# Designing an antibody Fv against nucleoid-associated protein TTHT_1101

The target, nucleoid-associated protein TTHT_1101 from Acidobacteriota: MADINFLMKQAKKMQQMLQKKLEELRVEATSGGGAVKVVLNGHKEVLSLKIEDDSIIEDKEMLEDLIVAALSEGYRKVDEEVESSMKGLGGLGFPGLF

The starting design, with heavy and light chains each numbered sequentially: VH: EVQLQESGPSLVKPSQTLSLTCSVTGDVFTIPRVSWIRKFPGNKLEYMGYILKSGSTYYHPSLKSRISITRDTSKNQYYLQLNSVTTEDTATYYCASNGLAVWGAGTTVTVSS VL: DIVLTQSPATLSVTPGDSVSLSCRASQSVIVDLHWYQQKSHESPRLLIKYIYARMSGIPSRFSGSGSGTDFTLSINSVETEDFGMYFCQQDRKKPYTFGGGTKLEIK

A model of the two together, with the target as the first chain:
Amino acid sequence: MADINFLMKQAKKMQQMLQKKLEELRVEATSGGGAVKVVLNGHKEVLSLKIEDDSIIEDKEMLEDLIVAALSEGYRKVDEEVESSMKGLGGLGFPGLF
Amino acid sequence: EVQLQESGPSLVKPSQTLSLTCSVTGDVFTIPRVSWIRKFPGNKLEYMGYILKSGSTYYHPSLKSRISITRDTSKNQYYLQLNSVTTEDTATYYCASNGLAVWGAGTTVTVSS
Amino acid sequence: DIVLTQSPATLSVTPGDSVSLSCRASQSVIVDLHWYQQKSHESPRLLIKYIYARMSGIPSRFSGSGSGTDFTLSINSVETEDFGMYFCQQDRKKPYTFGGGTKLEIK
Repeated sequence: MADINFLMKQAKKMQQMLQKKLEELRVEATSGGGAVKVVLNGHKEVLSLKIEDDSIIEDKEMLEDLIVAALSEGYRKVDEEVESSMKGLGGLGFPGLF
Repeated sequence: EVQLQESGPSLVKPSQTLSLTCSVTGDVFTIPRVSWIRKFPGNKLEYMGYILKSGSTYYHPSLKSRISITRDTSKNQYYLQLNSVTTEDTATYYCASNGLAVWGAGTTVTVSS
Repeated sequence: DIVLTQSPATLSVTPGDSVSLSCRASQSVIVDLHWYQQKSHESPRLLIKYIYARMSGIPSRFSGSGSGTDFTLSINSVETEDFGMYFCQQDRKKPYTFGGGTKLEIK
């Protein structure tokens, strides 16, 4: 019968590894032909937002639309990258946790 | 996959205009920006500027009066023009894409009388 | 302008050694710090984006760490193909800048 303390310790290690992997993940997305760029981590936190085309600053509605578009693309990419990372964790020797 | 290749003269005289071409092949539709970087003798790198997919440009302030970055989307070519060159413009010139993940092979330009 | 100061200028090591290369920014670059390798007669090669993100095809012996202004590139068990120049680069604030580089050479 598996030692409960050992299993709890393995579960904590897996959780810590997942949190570190999510924190360190970097996803870049753009909109408007490169005019807006965002960078997200695996927690879907926005780490950086840059306006690479200064001319759009004068058009508030366009800027807002491009920010939303970049974030939407970023979220989609994070979901894809997180799914790929979770499959990798299942292969790292934590079979009881997944 | 994207590939970049620089071309142009290897020798340019002072006060002349340096003109370089970056030819892009492969998955050219997905390129949000093309950047120009140069490496001086002594391993110093300088980010010269970029052109976005939208056509908007950015230039390093020290080059702004002499530099032009343009493109021809029908040929998948990007151009660097640097006017009024001096011996201090002697460098290896690179084009790069995808957040500087993909670089051309570089072309060495010597400015000498 | 954001100045990136890399240290040491030269690292002389034996294959199998583990090393750390430092990059210090004159002001915060938040997460916009990237690492490149350049071997003799080759183009720069992007190793790590945004402090931590190792590019596809880059060996796991390369890792990045740091935050804000102080960044480190670590190479665990240096191999003979790792010798060359290493540059950090920021694209947080224009003009975008590179560090002066660290030369990793065989002892």

All structures and outcomes here are computer predictions, not laboratory measurements.

## The CDR2 loops and their surroundings

Would a variant with heavy serine 54 to tyrosine and light tyrosine 50 to tryptophan outcompete the starting design? Plausibly not; they are predicted to be evenly matched. Heavy Tyr54 rests against target Gly32 and Gly33, which serine only grazes. Light Trp50 loses tyrosine's hydrogen bonds to target Arg26 and Glu28 but lies against both and Val39, so packing may compensate. The starting sequence remains the working design.

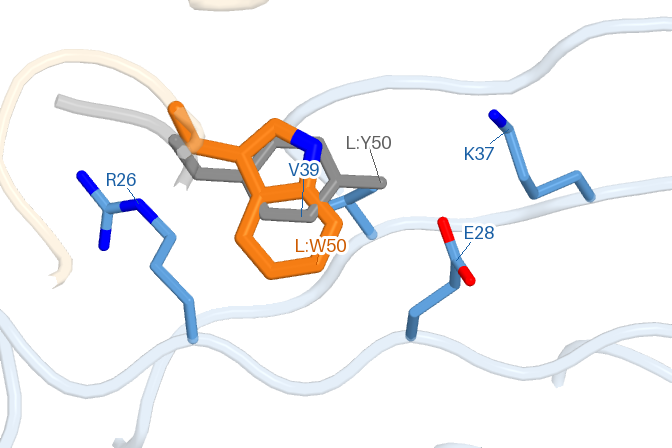
Light tyrosine 50 to tryptophan beside target Arg26, Glu28, Lys37 and Val39, with the old side chain gray, the new orange and target residues blue. Throughout, dashed lines are the polar contacts of just the one model drawn; the text counts only contacts that most of the models share.

Is the effect of heavy serine 56 to proline with light arginine 92 to glutamate positive, negative or null? Null, as predicted affinity goes. Heavy Pro56 touches target Asp53 without serine's hydrogen bond. In CDR-L3, Glu92 trades a hydrogen bond to target Ser48 for a salt bridge to target Lys50, while light Asp91 loses its own bridge to that lysine. The contacts seem merely reshuffled, and neither replacement is kept.

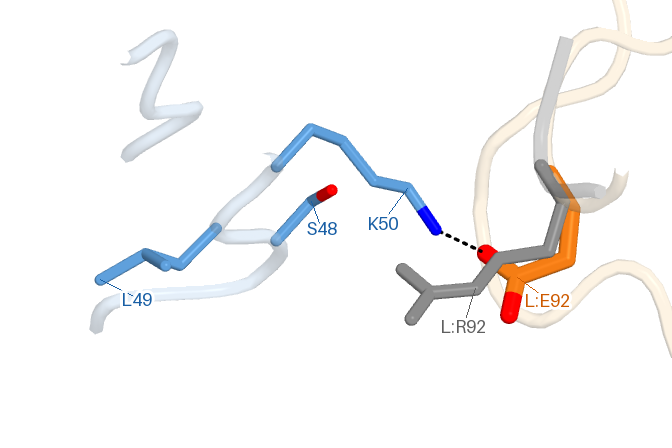
Light arginine 92 to glutamate, with target Ser48, Leu49 and Lys50.

With heavy valine 34 to leucine and heavy lysine 53 to glutamine, would the binder hold on more firmly? No, it is expected to hold about as before, so the working design stands. Neither side chain at heavy 34 makes steady target contact. Heavy 53 hydrogen-bonds to target Gly33 backbone to backbone, which glutamine does as readily as lysine.

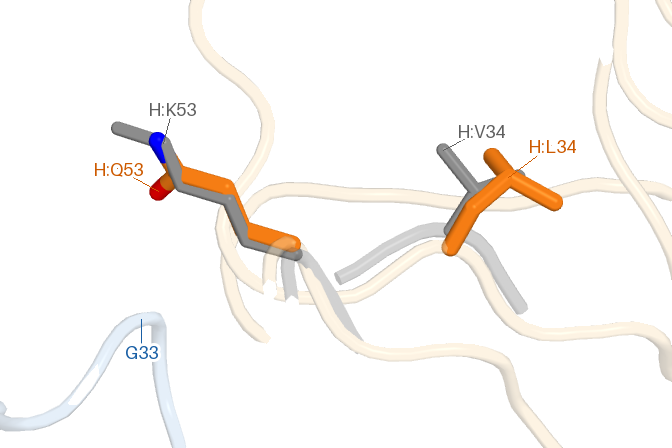
Heavy lysine 53 to glutamine and valine 34 to leucine, with target Gly33.

True or false: heavy leucine 52 to glycine with light tyrosine 52 to tryptophan would cost some binding. True; the predicted loss is large, and the pair is dropped. Heavy Leu52 normally nestles against target Gly34, Glu52 and Asp53, and light Tyr52 against target Glu24 and Arg26. The variant has no reliable bound structure. Glycine may leave a hollow, or tryptophan may fit poorly.

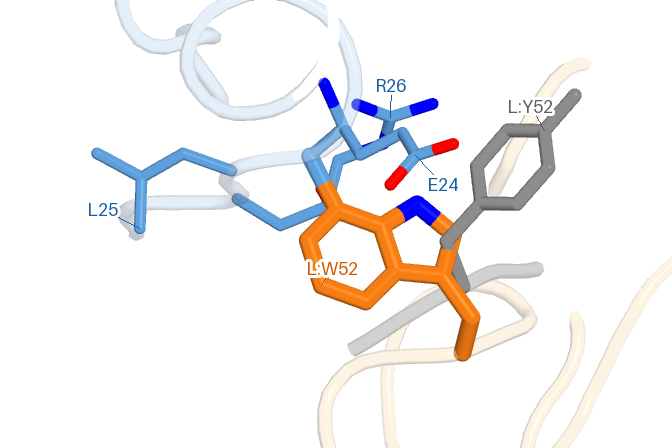
Light tyrosine 52 to tryptophan, with target Glu24, Leu25 and Arg26.

Do heavy serine 54 to glutamate and light lysine 49 to histidine make the binder stick better? No, predicted binding stays roughly where it is, and neither is adopted. Heavy Glu54 settles against target Gly33. Light His49, in the framework, gives up lysine's salt bridge to target Glu28 and only brushes target Arg26, suggesting that this bridge is dispensable.

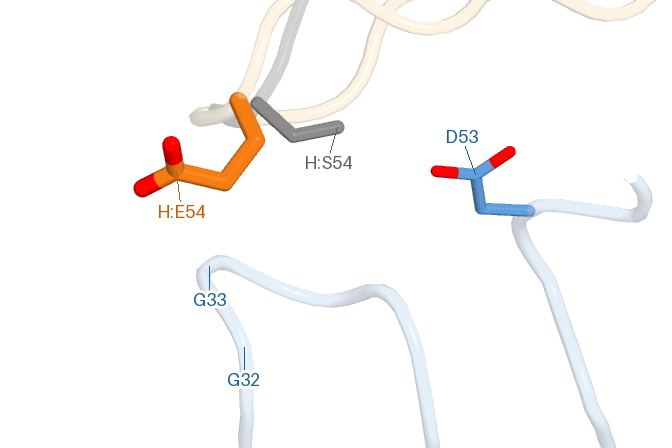
Heavy serine 54 to glutamate, with target Gly32, Gly33 and Asp53.

Would light tyrosine 50 to isoleucine with light tyrosine 52 to arginine outcompete the working design? No, it is predicted to lose badly and is set aside. Both tyrosines lie against target Arg26, and light Tyr50 also hydrogen-bonds to target Glu28. Without them, no convincing complex emerges. Aromatic rings stack well on arginine, so removing both may leave this patch unsupported.

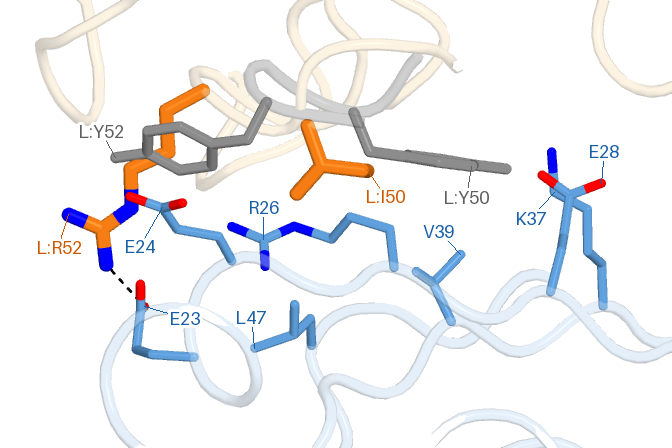
Light tyrosine 50 to isoleucine and tyrosine 52 to arginine, with target Glu23, Glu24, Arg26, Glu28, Lys37, Val39 and Leu47.

How do heavy serine 54 to leucine and light tyrosine 52 to lysine affect affinity? Positively, in the prediction, and this variant becomes the working design. Light Lys52 still lies along target Glu24 and Arg26 and adds a salt bridge to target Glu23, despite the like charge of Arg26 nearby. Heavy Leu54 sits against target Gly33, and elsewhere light Lys94 pairs with target Asp54. The new charge pairs may help, but neither replacement is tested alone.

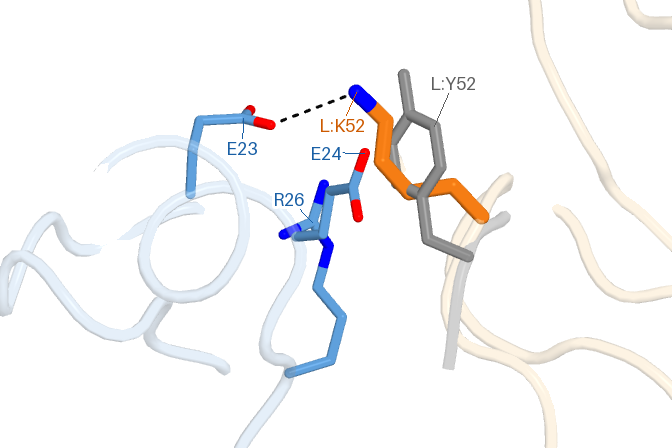
Light tyrosine 52 to lysine, with target Glu23, Glu24 and Arg26.

## Around the target's acidic loop

Would heavy tyrosine 50 to arginine, heavy serine 56 to glycine and light valine 31 to serine give a firmer hold? No, a far weaker one is predicted, and all are discarded. They remove side chains that hydrogen-bond to target Glu52, hydrogen-bond to target Asp53 and touch target Leu47, respectively. No dependable pose remains to show which matters most. Arginine's charge might seem to suit Glu52, but it does not rescue this combination.

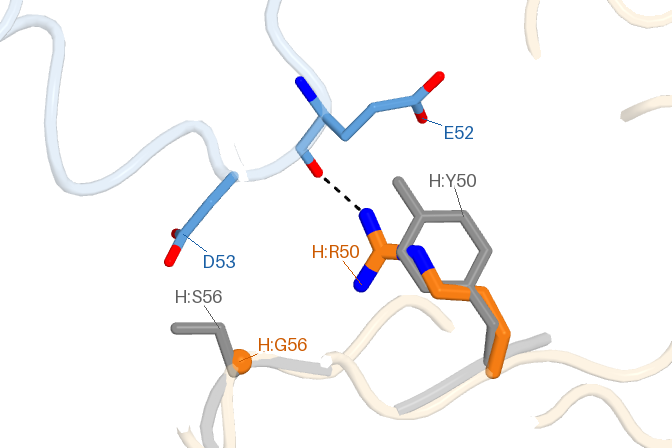
Heavy tyrosine 50 to arginine and serine 56 to glycine, with target Glu52 and Asp53.

True or false: light leucine 33 to phenylalanine with light lysine 94 to arginine would weaken binding. False; predicted binding improves, and both join the working design. Light Arg94 keeps the salt bridge to target Asp54 and adds a hydrogen bond to the backbone of target Glu52, plausibly because its broad charged tip can serve several partners. Light 33 has no steady target contact before or after, though an indirect contribution is possible.

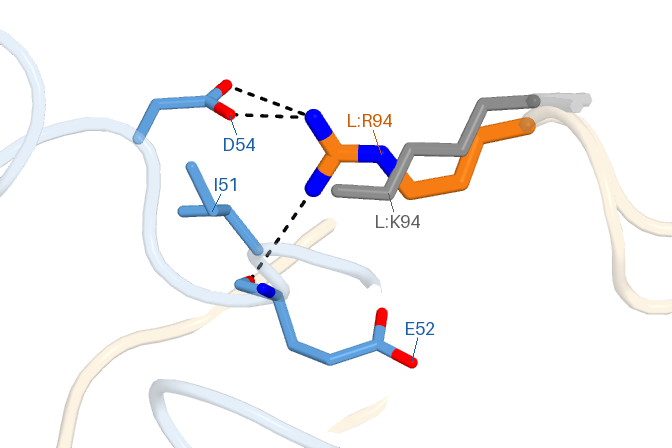
Light lysine 94 to arginine, with target Ile51, Glu52 and Asp54.

Does the binder stick better with heavy tyrosine 50 to aspartate and light aspartate 32 to asparagine? No, predicted binding is worse, so the working design stands. Heavy Asp50 loses tyrosine's hydrogen bonds and packing with target Glu52, probably being too short and of like charge. Light Asn32 preserves the hydrogen bond to target Ser48, although light Asp91 and Arg92 lose their bonds to target Lys50 and Ser48, respectively.

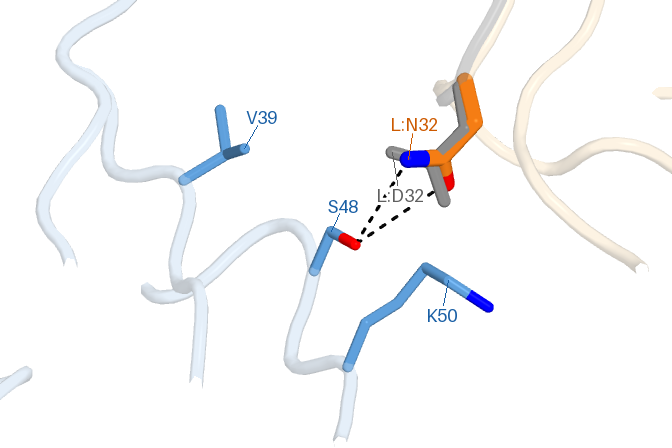
Light aspartate 32 to asparagine, with target Val39, Ser48 and Lys50.

## Across the target's strands

Would heavy tyrosine 50 to valine with light tyrosine 50 to asparagine beat the working design? No, it is expected to fall far behind and is not kept. Heavy Tyr50 holds target Glu52, while light Tyr50 now covers target Arg26, Glu28 and Val39, with hydrogen bonds extending to target Lys37. The variant cannot be placed on the target with confidence, perhaps because the smaller side chains lack tyrosine's reach and surface.

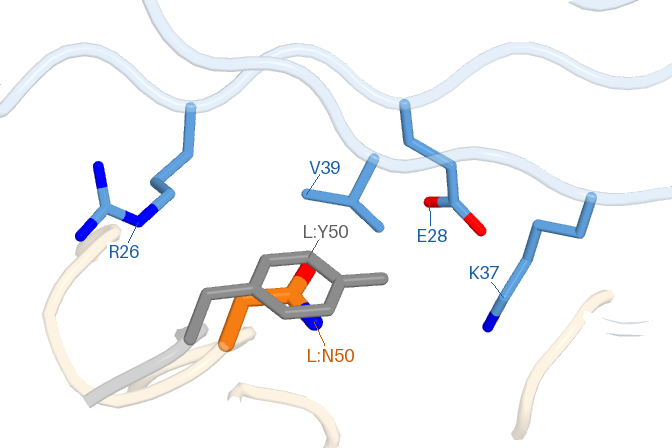
Light tyrosine 50 to asparagine, with target Arg26, Glu28, Lys37 and Val39.

What is the effect of heavy leucine 54 to valine, light aspartate 32 to tyrosine and light lysine 49 to leucine? Strongly negative for predicted affinity, and none is retained. Heavy Val54 still touches target Gly33, and light 49 only skims target Arg26 either way. Light Tyr32 keeps the bond to target Ser48 and presses against Ser48 and Lys50, while light Asp91 loses its salt bridge to Lys50 and light Arg92 its bond to Ser48. Crowding is possible, but the contacts do not clearly explain so large a drop.

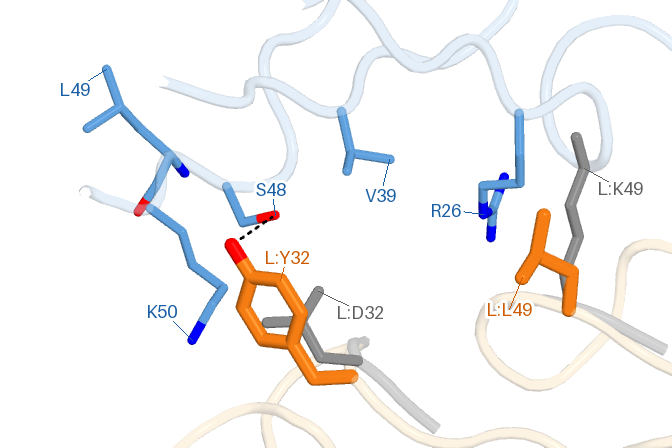
Light aspartate 32 to tyrosine and lysine 49 to leucine, with target Arg26, Val39, Ser48, Leu49 and Lys50.

Would heavy leucine 52 to valine with light tyrosine 50 to leucine tighten the grip? No, the modelled grip is much looser, and the pair is dropped. Heavy Val52 reaches target Asp53 but no longer Gly34 or Glu52, and neighboring heavy Tyr50 and Lys53 lose hydrogen bonds. Light Leu50 keeps tyrosine's packing partners without its hydrogen bonds. Since tryptophan is tolerated there without those bonds, the likelier causes are the missing ring or the shorter heavy 52.

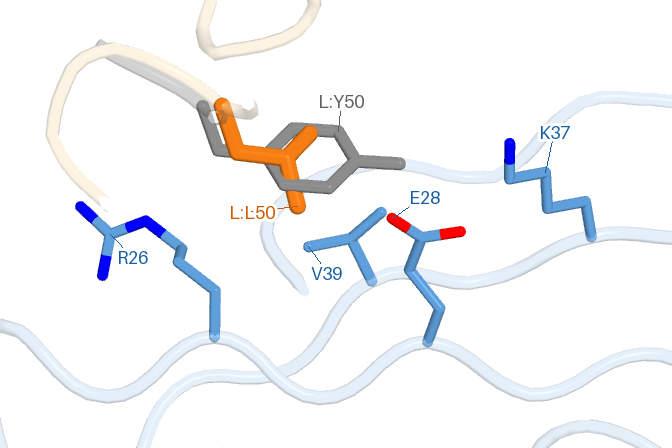
Light tyrosine 50 to leucine, with target Arg26, Glu28, Lys37 and Val39.

## The CDR1 loops and the interface edges

True or false: heavy proline 32 to aspartate, arginine 33 to glutamine and serine 56 to alanine would cost binding. False; the variant gains predicted binding and becomes the working design. Heavy Asp32 hydrogen-bonds to target Thr30 and lies against Gly33 and Gly34, all of which proline barely reaches. Heavy Gln33 gives up a salt bridge to target Glu52 but removes a positive charge beside target Lys37. Heavy Ala56 touches target Asp53 without hydrogen bonding. Closer fit and less repulsion may together outweigh the lost bonds, which also include light Asp91's bridge to Lys37 and light Arg94's bond to Glu52.

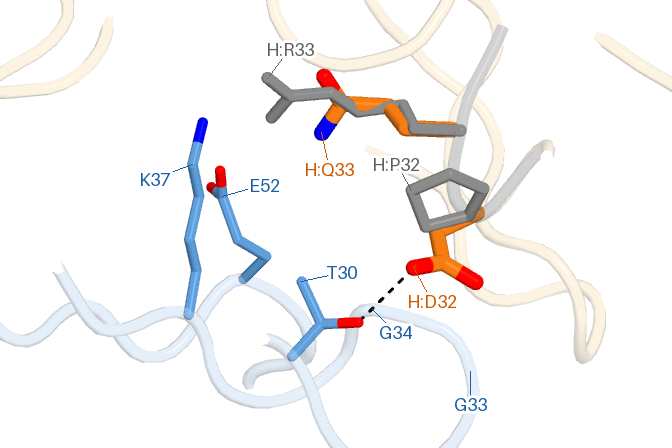
Heavy proline 32 to aspartate and arginine 33 to glutamine, with target Thr30, Gly33, Gly34, Lys37 and Glu52.

Do light isoleucine 30 to tyrosine, lysine 52 to leucine and tyrosine 96 to phenylalanine improve binding? No, predicted binding stays about level, and they are not adopted. Light Tyr30 loses a faint contact with target Leu47. Light Leu52 keeps the packing on target Glu24 and Arg26, shedding both the Glu23 salt bridge and the like-charge approach to Arg26, changes that may cancel. Light Phe96 cannot hydrogen-bond to target Glu52, but light Arg94 regains its bond to that residue's backbone.

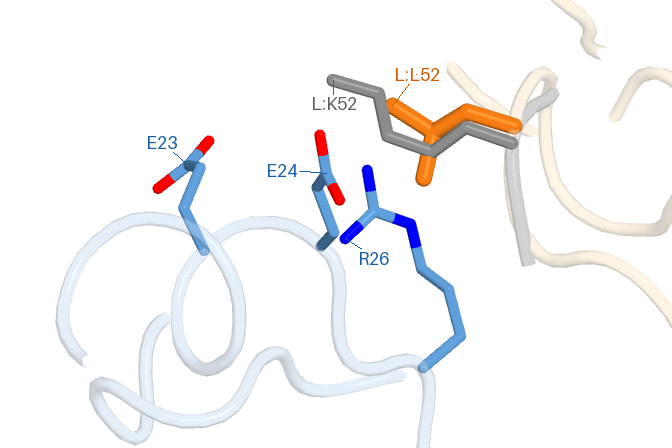
Light lysine 52 to leucine, with target Glu23, Glu24 and Arg26.

## The whole interface

The best design carries heavy Asp32, Gln33, Leu54 and Ala56 with light Phe33, Lys52 and Arg94. Its interface is confidently modelled, and it is predicted to bind far better than the start.

Its sequence: VH: EVQLQESGPSLVKPSQTLSLTCSVTGDVFTIDQVSWIRKFPGNKLEYMGYILKLGATYYHPSLKSRISITRDTSKNQYYLQLNSVTTEDTATYYCASNGLAVWGAGTTVTVSS VL: DIVLTQSPATLSVTPGDSVSLSCRASQSVIVDFHWYQQKSHESPRLLIKYIKARMSGIPSRFSGSGSGTDFTLSINSVETEDFGMYFCQQDRKRPYTFGGGTKLEIK

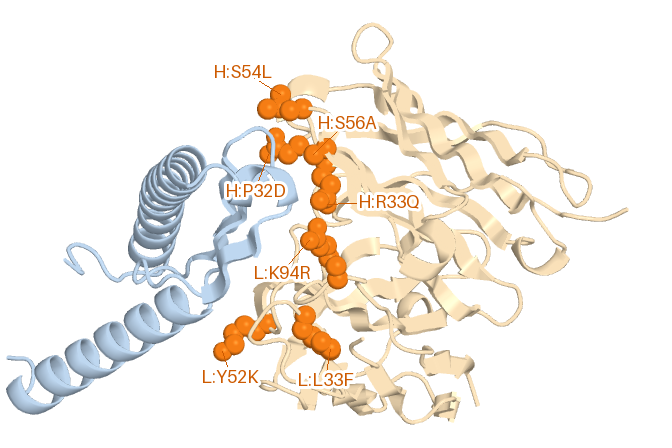
The final complex, with the target pale blue, the binder pale orange and side chains that differ from the start as orange spheres.

What does this target want from a binder? The predictions favor heavy Tyr50 bonding to target Glu52, heavy Leu52 filling the space beside target Gly34 and Asp53, and an aromatic ring at light 50 over target Arg26, Glu28 and Val39. Light Asp32, Asp91 and Arg92 supply polar partners for target Ser48 and Lys50.

Around that core, they favor light Arg94 near target Asp54, heavy Asp32 near target Thr30 and a neutral heavy 33 near target Lys37. Light 52 accepts lysine or leucine, and heavy 53, 54 and 56 tolerate some variety.

They disfavor replacing heavy Tyr50, shrinking heavy Leu52, losing the ring at light 50 and adding bulk at light 32. Because every variant combines replacements, these preferences are inferred from patterns rather than shown for any position alone.